# Fitting a helical minibinder to the polar surface of a cupin

A surface made of charged side chains and exposed backbone is difficult to bind, because water already satisfies those groups and a binder has to compensate for whatever it displaces. That was the problem posed by this site on a bacterial cupin type-1 domain-containing protein, which a 69-residue minibinder faced with two helices. All structures and binding effects described here were computed, not measured.

Target sequence: MFVRNLLNCPEFTAGDGTQLRELLHPDKAALALRYSLAHATVPAGRTSTPHSLKTSEVYYILQGQGTMHIDNEAQAVKPGDAIYIPPGARQYIHNNGTDALVFLCIVDPAWRQEDETIYE

Starting binder: GLKFSEEEEQAMRNAHKTFQMSVYKTLKEAAESGGKISAEEVMANIRAAYDNYMGAMERIIKRAEERQQ

In silico complex, binder last:
Amino acid sequence: MFVRNLLNCPEFTAGDGTQLRELLHPDKAALALRYSLAHATVPAGRTSTPHSLKTSEVYYILQGQGTMHIDNEAQAVKPGDAIYIPPGARQYIHNNGTDALVFLCIVDPAWRQEDETIYE
Amino acid sequence: GLKFSEEEEQAMRNAHKTFQMSVYKTLKEAAESGGKISAEEVMANIRAAYDNYMGAMERIIKRAEERQQ
């Protein structure tokens, strides 16, 4: 059985500026998964740097209030929302709230740094 | 010698940009923290970014080698 607790995952600053903890990744443990799972935090009033992935991504909002931007669309998001981000889409999320915006990231195929394009 | 395709070169630039941004944002947050982020935390964060970058380079190089076989 493979179980990983969030508090045992090192936090680091991703290229888009989110505070990220990787929970499950097939390149880093013997897991028969195609996707990866991470936990991300955006502090109050902050916005992630616009970026795209060559792969598919899903956010699932756990806490906070935000505005999701995908290409030319924007939508308010709240806990319980699942957000599909298509391959190649330019994305960023803004924390409108006074608390941390917290969400899971599922990337399929698993997140790899060379798949990410960061826009300035 | 080892040669890279245009796609592989773009992947290398993408990986390098992400690494630069991770390091920059890590240092910026530490500076803005008012001393609340320890040197140990900063170094752990930078090491994580570096490990991801090295992984990307290894994968790109391996793809280039396999393409030329």

Each candidate was made from the current lead, initially the starting binder, and compared with it. Residues belong to the binder unless identified as the target's.

## The aromatic and acidic patches

The first candidate combined A11G and A48I. On helix 1, A11 grazed target E114, while A48 on helix 2 rested against target F12. The result was a large predicted loss, with no reliable binding pose. Glycine may have destabilized the helix, but the pair did not show which replacement was responsible.

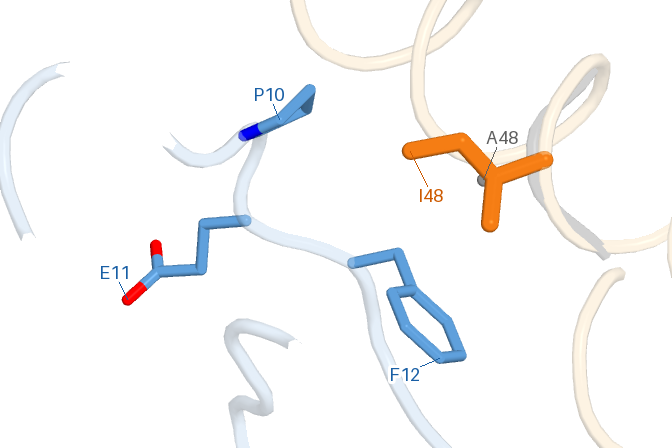
A48I overlaid on the earlier pose near target P10, E11 and F12, with the old side chain gray, the new one orange and target residues blue. Throughout, dashed lines are the polar contacts of just the one model drawn; the text counts only contacts that most of the models share.

R59Q replaced a helix 2 arginine that formed salt bridges with target D27 and E114 and lay against the like-charged target R112. Predicted binding fell sharply, and the binder could not be placed with confidence. Glutamine is shorter and neutral, so the salt bridges probably mattered more than any relief from repulsion.

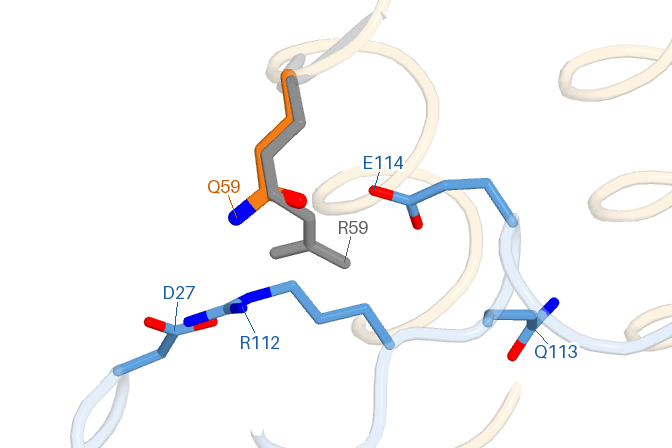
R59Q overlaid on the earlier pose beside target D27, R112 and E114.

## Helix 1 along the glycine-rich loop

T18N and K25H were tried together. T18 touched target Q113 and I118 and hydrogen-bonded to target E116; K25 lay against target D16 and G17 and hydrogen-bonded to target T49. The pair brought a predicted gain and became the current lead.

N18 kept the threonine's contacts. H25 retained those with target G17 and T49, exchanged target D16 for T13, and added a hydrogen bond to the backbone of target G15. Elsewhere, a backbone hydrogen bond to target Q113 passed from A15 to Y53. A ring that both packs and hydrogen-bonds plausibly suited this exposed loop, although neither replacement was tested alone.

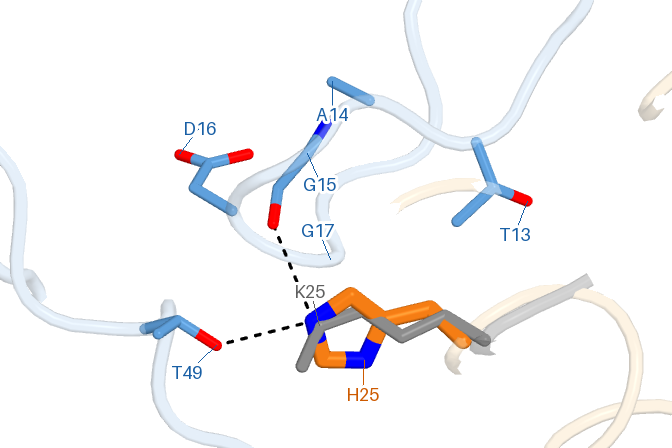
K25H beside target T13, G15, D16, G17 and T49.

## The middle of each helix

On helix 2, N52D put a negative charge where asparagine had hydrogen-bonded to target K28. A large predicted loss followed, without a dependable pose. Aspartate beside lysine suggests a salt bridge, but a carboxylate is costly to dehydrate, and this setting may not have repaid that cost.

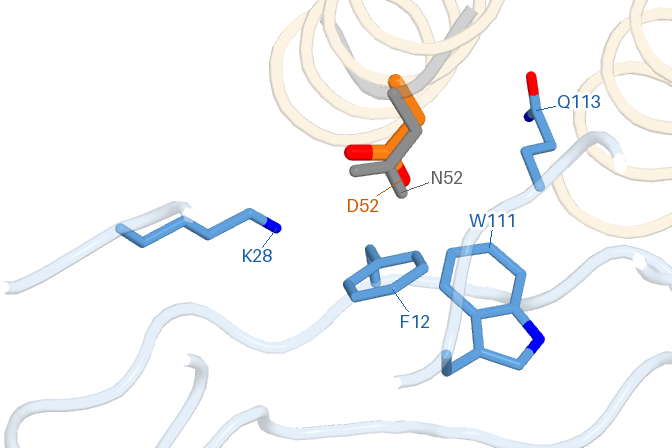
N52D overlaid on the earlier pose among target F12, K28, W111 and Q113.

The next candidate paired H25T with A56R. H25 held the loop around target G15, and A56 on helix 2 sat against target E114. The predicted loss was again large, and no convincing complex emerged. Threonine may have been too short to replace the ring, or arginine too bulky despite its complementary charge.

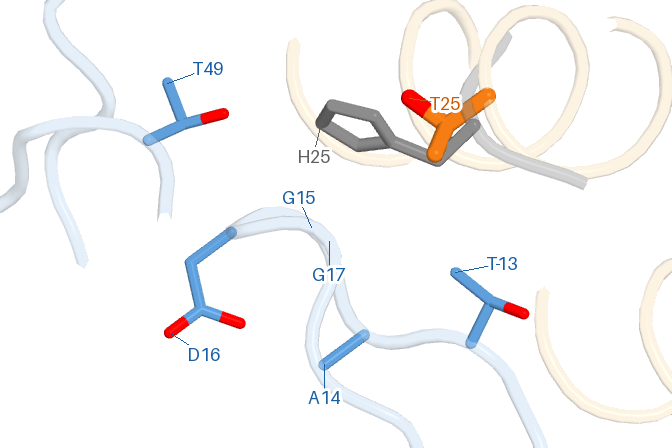
H25T overlaid on the earlier pose near target T13, G15, G17 and T49.

A11L and A56V enlarged two alanines, one on each helix, that both touched target E114 in the current lead. Together they caused a steep predicted loss. Both new side chains still touched that glutamate, so the contacts alone did not explain it. Crowding a charged group with hydrocarbon was one possibility.

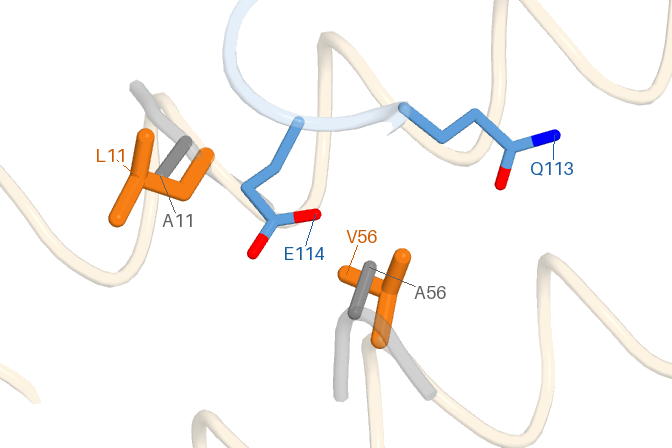
A56V and A11L near target Q113 and E114.

M21T and T26N both altered helix 1, where M21 lay against target G15 and I118 and T26 only brushed target T13. This candidate showed a predicted loss. N26 touched target T13 and hydrogen-bonded to its backbone and side chain, while T21 kept target G15 but no longer reached I118. The new polar contacts apparently did not make up for methionine's nonpolar reach, though the two effects were not separated.

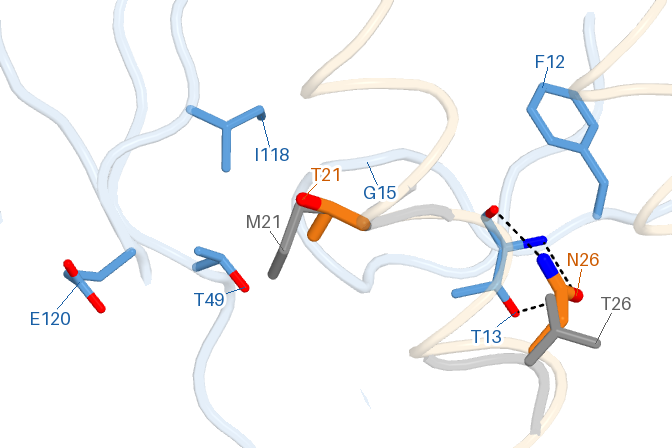
M21T and T26N with target T13, G15 and I118.

## Around target E114 and back along helix 1

R59M substituted a long, uncharged side chain for the arginine bridging target D27 and E114. Modelled binding suffered a large loss. M59 made no persistent target contact, and a salt bridge between E7 and target K54 also disappeared. Taken with R59Q, this suggested that the position needed positive charge as well as length.

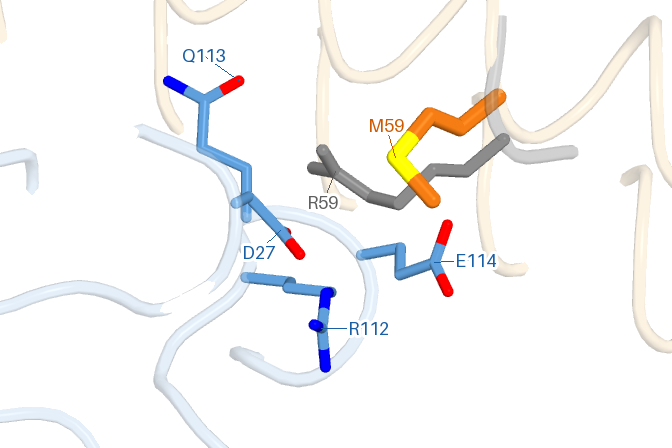
R59M beside target D27, R112 and E114.

A56L changed only the helix 2 alanine resting on target E114. It produced a large predicted loss. Leucine touched target W111 instead, and contacts shifted along helix 1. N14 gave up its packing and hydrogen bond with target E114 for contact with target Q113, N18 gained hydrogen bonds to target G15 and Q113, and E7 lost its salt bridge to target K54. Extra bulk probably displaced the binder, which would also fit the arginine and valine candidates at position 56.

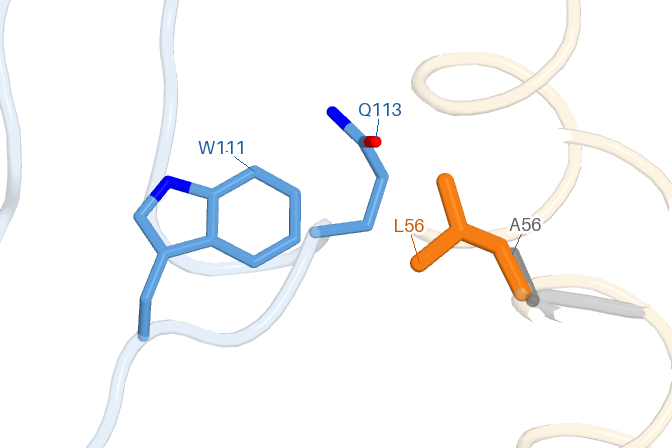
A56L near target W111 and Q113, with the old binder overlaid on the new pose.

M21Y, S22T and R59H came as a set. M21 had touched target G15 and I118, S22 had hydrogen-bonded to the backbone of target T13 and G15, and R59 had paired with target D27 and E114. The prediction was a heavy loss, with no trustworthy pose. Histidine is short and mostly neutral, so R59H could have been enough, leaving the effects of the other two uncertain.

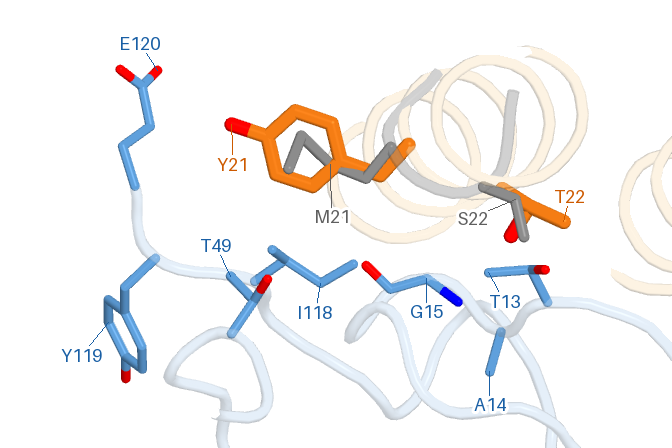
M21Y and S22T near target T13, G15, I118 and E120.

N14F and A15K replaced neighbors on helix 1. N14 hydrogen-bonded to the backbone of target E114 and touched target E114 and E116, while A15 also contacted target E114. A large predicted loss left the binder without a reliable placement. Phenylalanine could not supply the hydrogen bond, and lysine may have lacked room.

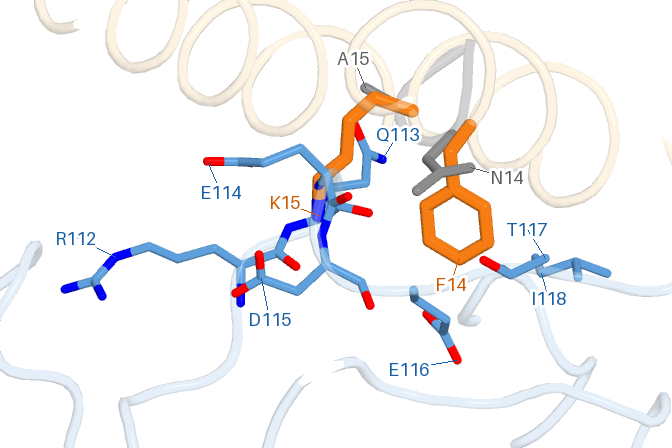
N14F and A15K overlaid on the earlier pose near target Q113, E114 and E116.

N14I changed that same backbone-binding asparagine on its own. Here too the predicted loss was large and the pose unresolved. Both nonpolar replacements pointed to a need for a polar partner at the backbone of target E114, although their shapes may also have interfered.

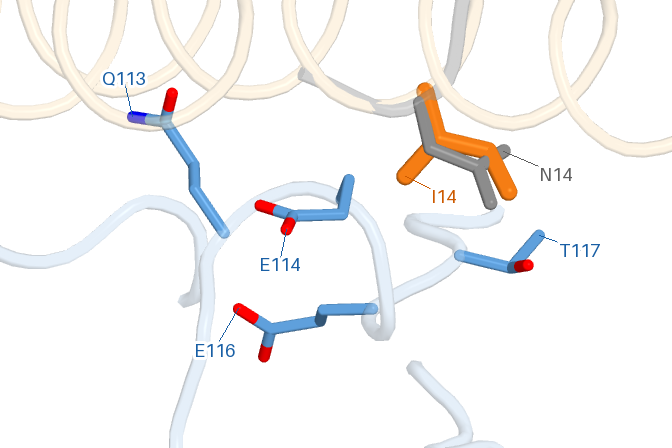
N14I overlaid on the earlier pose beside target Q113, E114, E116 and T117.

## Around target F12 and the interface rim

A48I returned alone, enlarging the alanine that touched target F12. This gave a predicted gain, and I48 joined N18 and H25 in the current lead. Isoleucine reached target P10 as well as F12, probably covering more nonpolar surface. That made A11G the likelier cause of the first candidate's loss, though the lead had changed in between.

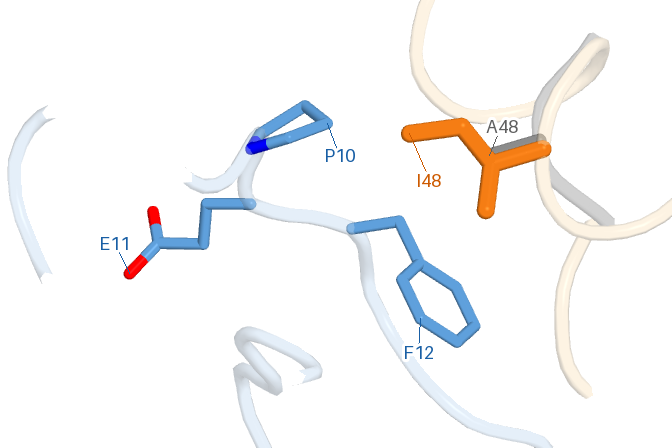
A48I beside target P10, E11 and F12.

K28R replaced the binder's own K28, a helix 1 residue with no lasting target contact. Predicted binding was essentially unchanged, and the replacement was not kept. Arginine found no steady partner either. A hydrogen bond from K17 to the backbone of target E120 disappeared at little apparent cost.

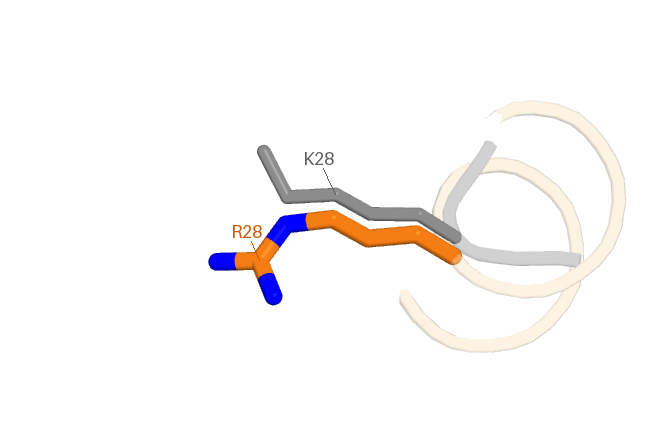
K28R on the binder, with no target residue close enough to be drawn.

Another candidate combined Y24K, A49P and N52D. Y24 on helix 1 had no consistent target contact, A49 on helix 2 skimmed target F12 and Q113, and N52 hydrogen-bonded to target K28 and touched target W111. The outcome was a predicted gain, and all three were carried forward.

K24 only grazed target E120. P49 settled against target F12 and hydrogen-bonded through its backbone to target Q113, while D52 formed a salt bridge with target K28 and stayed against target W111. Elsewhere, S22 gained a hydrogen bond to the backbone of target G15, and N45 lost contact with target F12. Since N52D alone had brought a large predicted loss, its effect may have depended on its neighbors. Proline, which often bends a helix, or the earlier I48 could have positioned it better, but the gain could not be assigned to any one replacement.

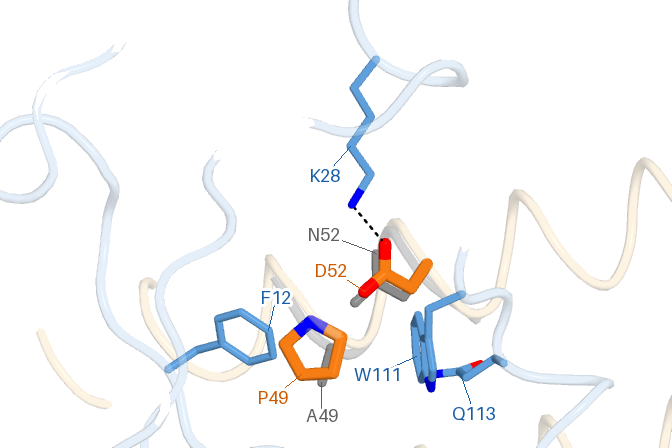
N52D and A49P among target F12, K28, W111 and Q113.

## The polar face of helix 1

N18Y, H25N and E29R changed a row of hydrogen-bonding residues. N18 touched target Q113 and bonded to target E116. H25 lay on target T13 and G17 and bonded to the backbone of target G15, and E29 bonded to target T13 and Q19. The set incurred a large predicted loss and yielded no credible pose. Added bulk at 18, loss of the ring at 25 and charge reversal at 29 were all plausible causes.

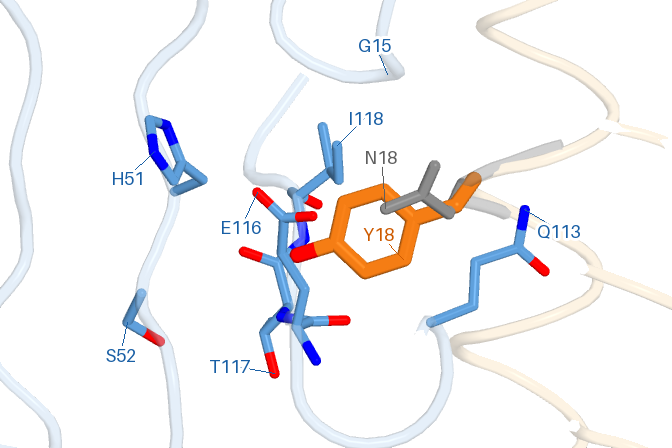
N18Y overlaid on the earlier pose near target G15, Q113, E116 and I118.

## The whole interface

The best design carried T18N, Y24K, K25H, A48I, A49P and N52D. It showed a large predicted gain over the starting binder, and its interface was modelled with confidence.

Final binder: GLKFSEEEEQAMRNAHKNFQMSVKHTLKEAAESGGKISAEEVMANIRIPYDDYMGAMERIIKRAEERQQ

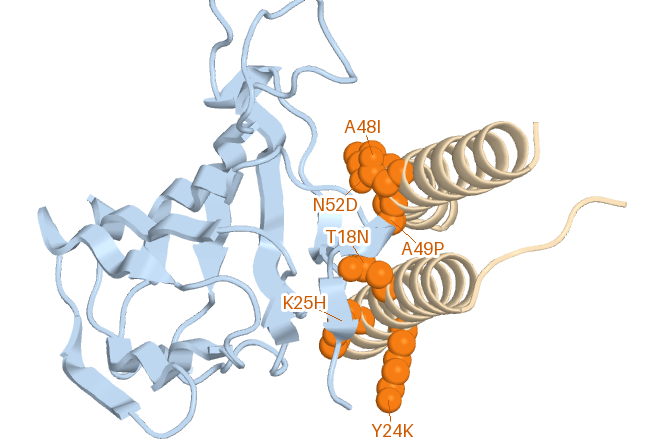
The final complex, with the target pale blue, the binder pale orange and side chains that differ from the start shown as orange spheres.

On helix 1, the predictions favored polar side chains matched to the target's backbone and polar groups: N14 at target E114, N18 at target E116, S22 and H25 along target T13 to G17, and E29 at target T13 and Q19. Of these, only N14 was tested alone. A long, flexible side chain such as methionine also appeared useful at 21.

On helix 2, they favored a larger hydrophobic residue at 48 against target P10 and F12, a small alanine at 56, and arginine at 59 between target D27 and E114. Aspartate at 52, facing target K28, was favored only in the company of K24, I48 and P49. They argued against neutralizing position 59, making position 14 nonpolar, or adding bulk next to target E114.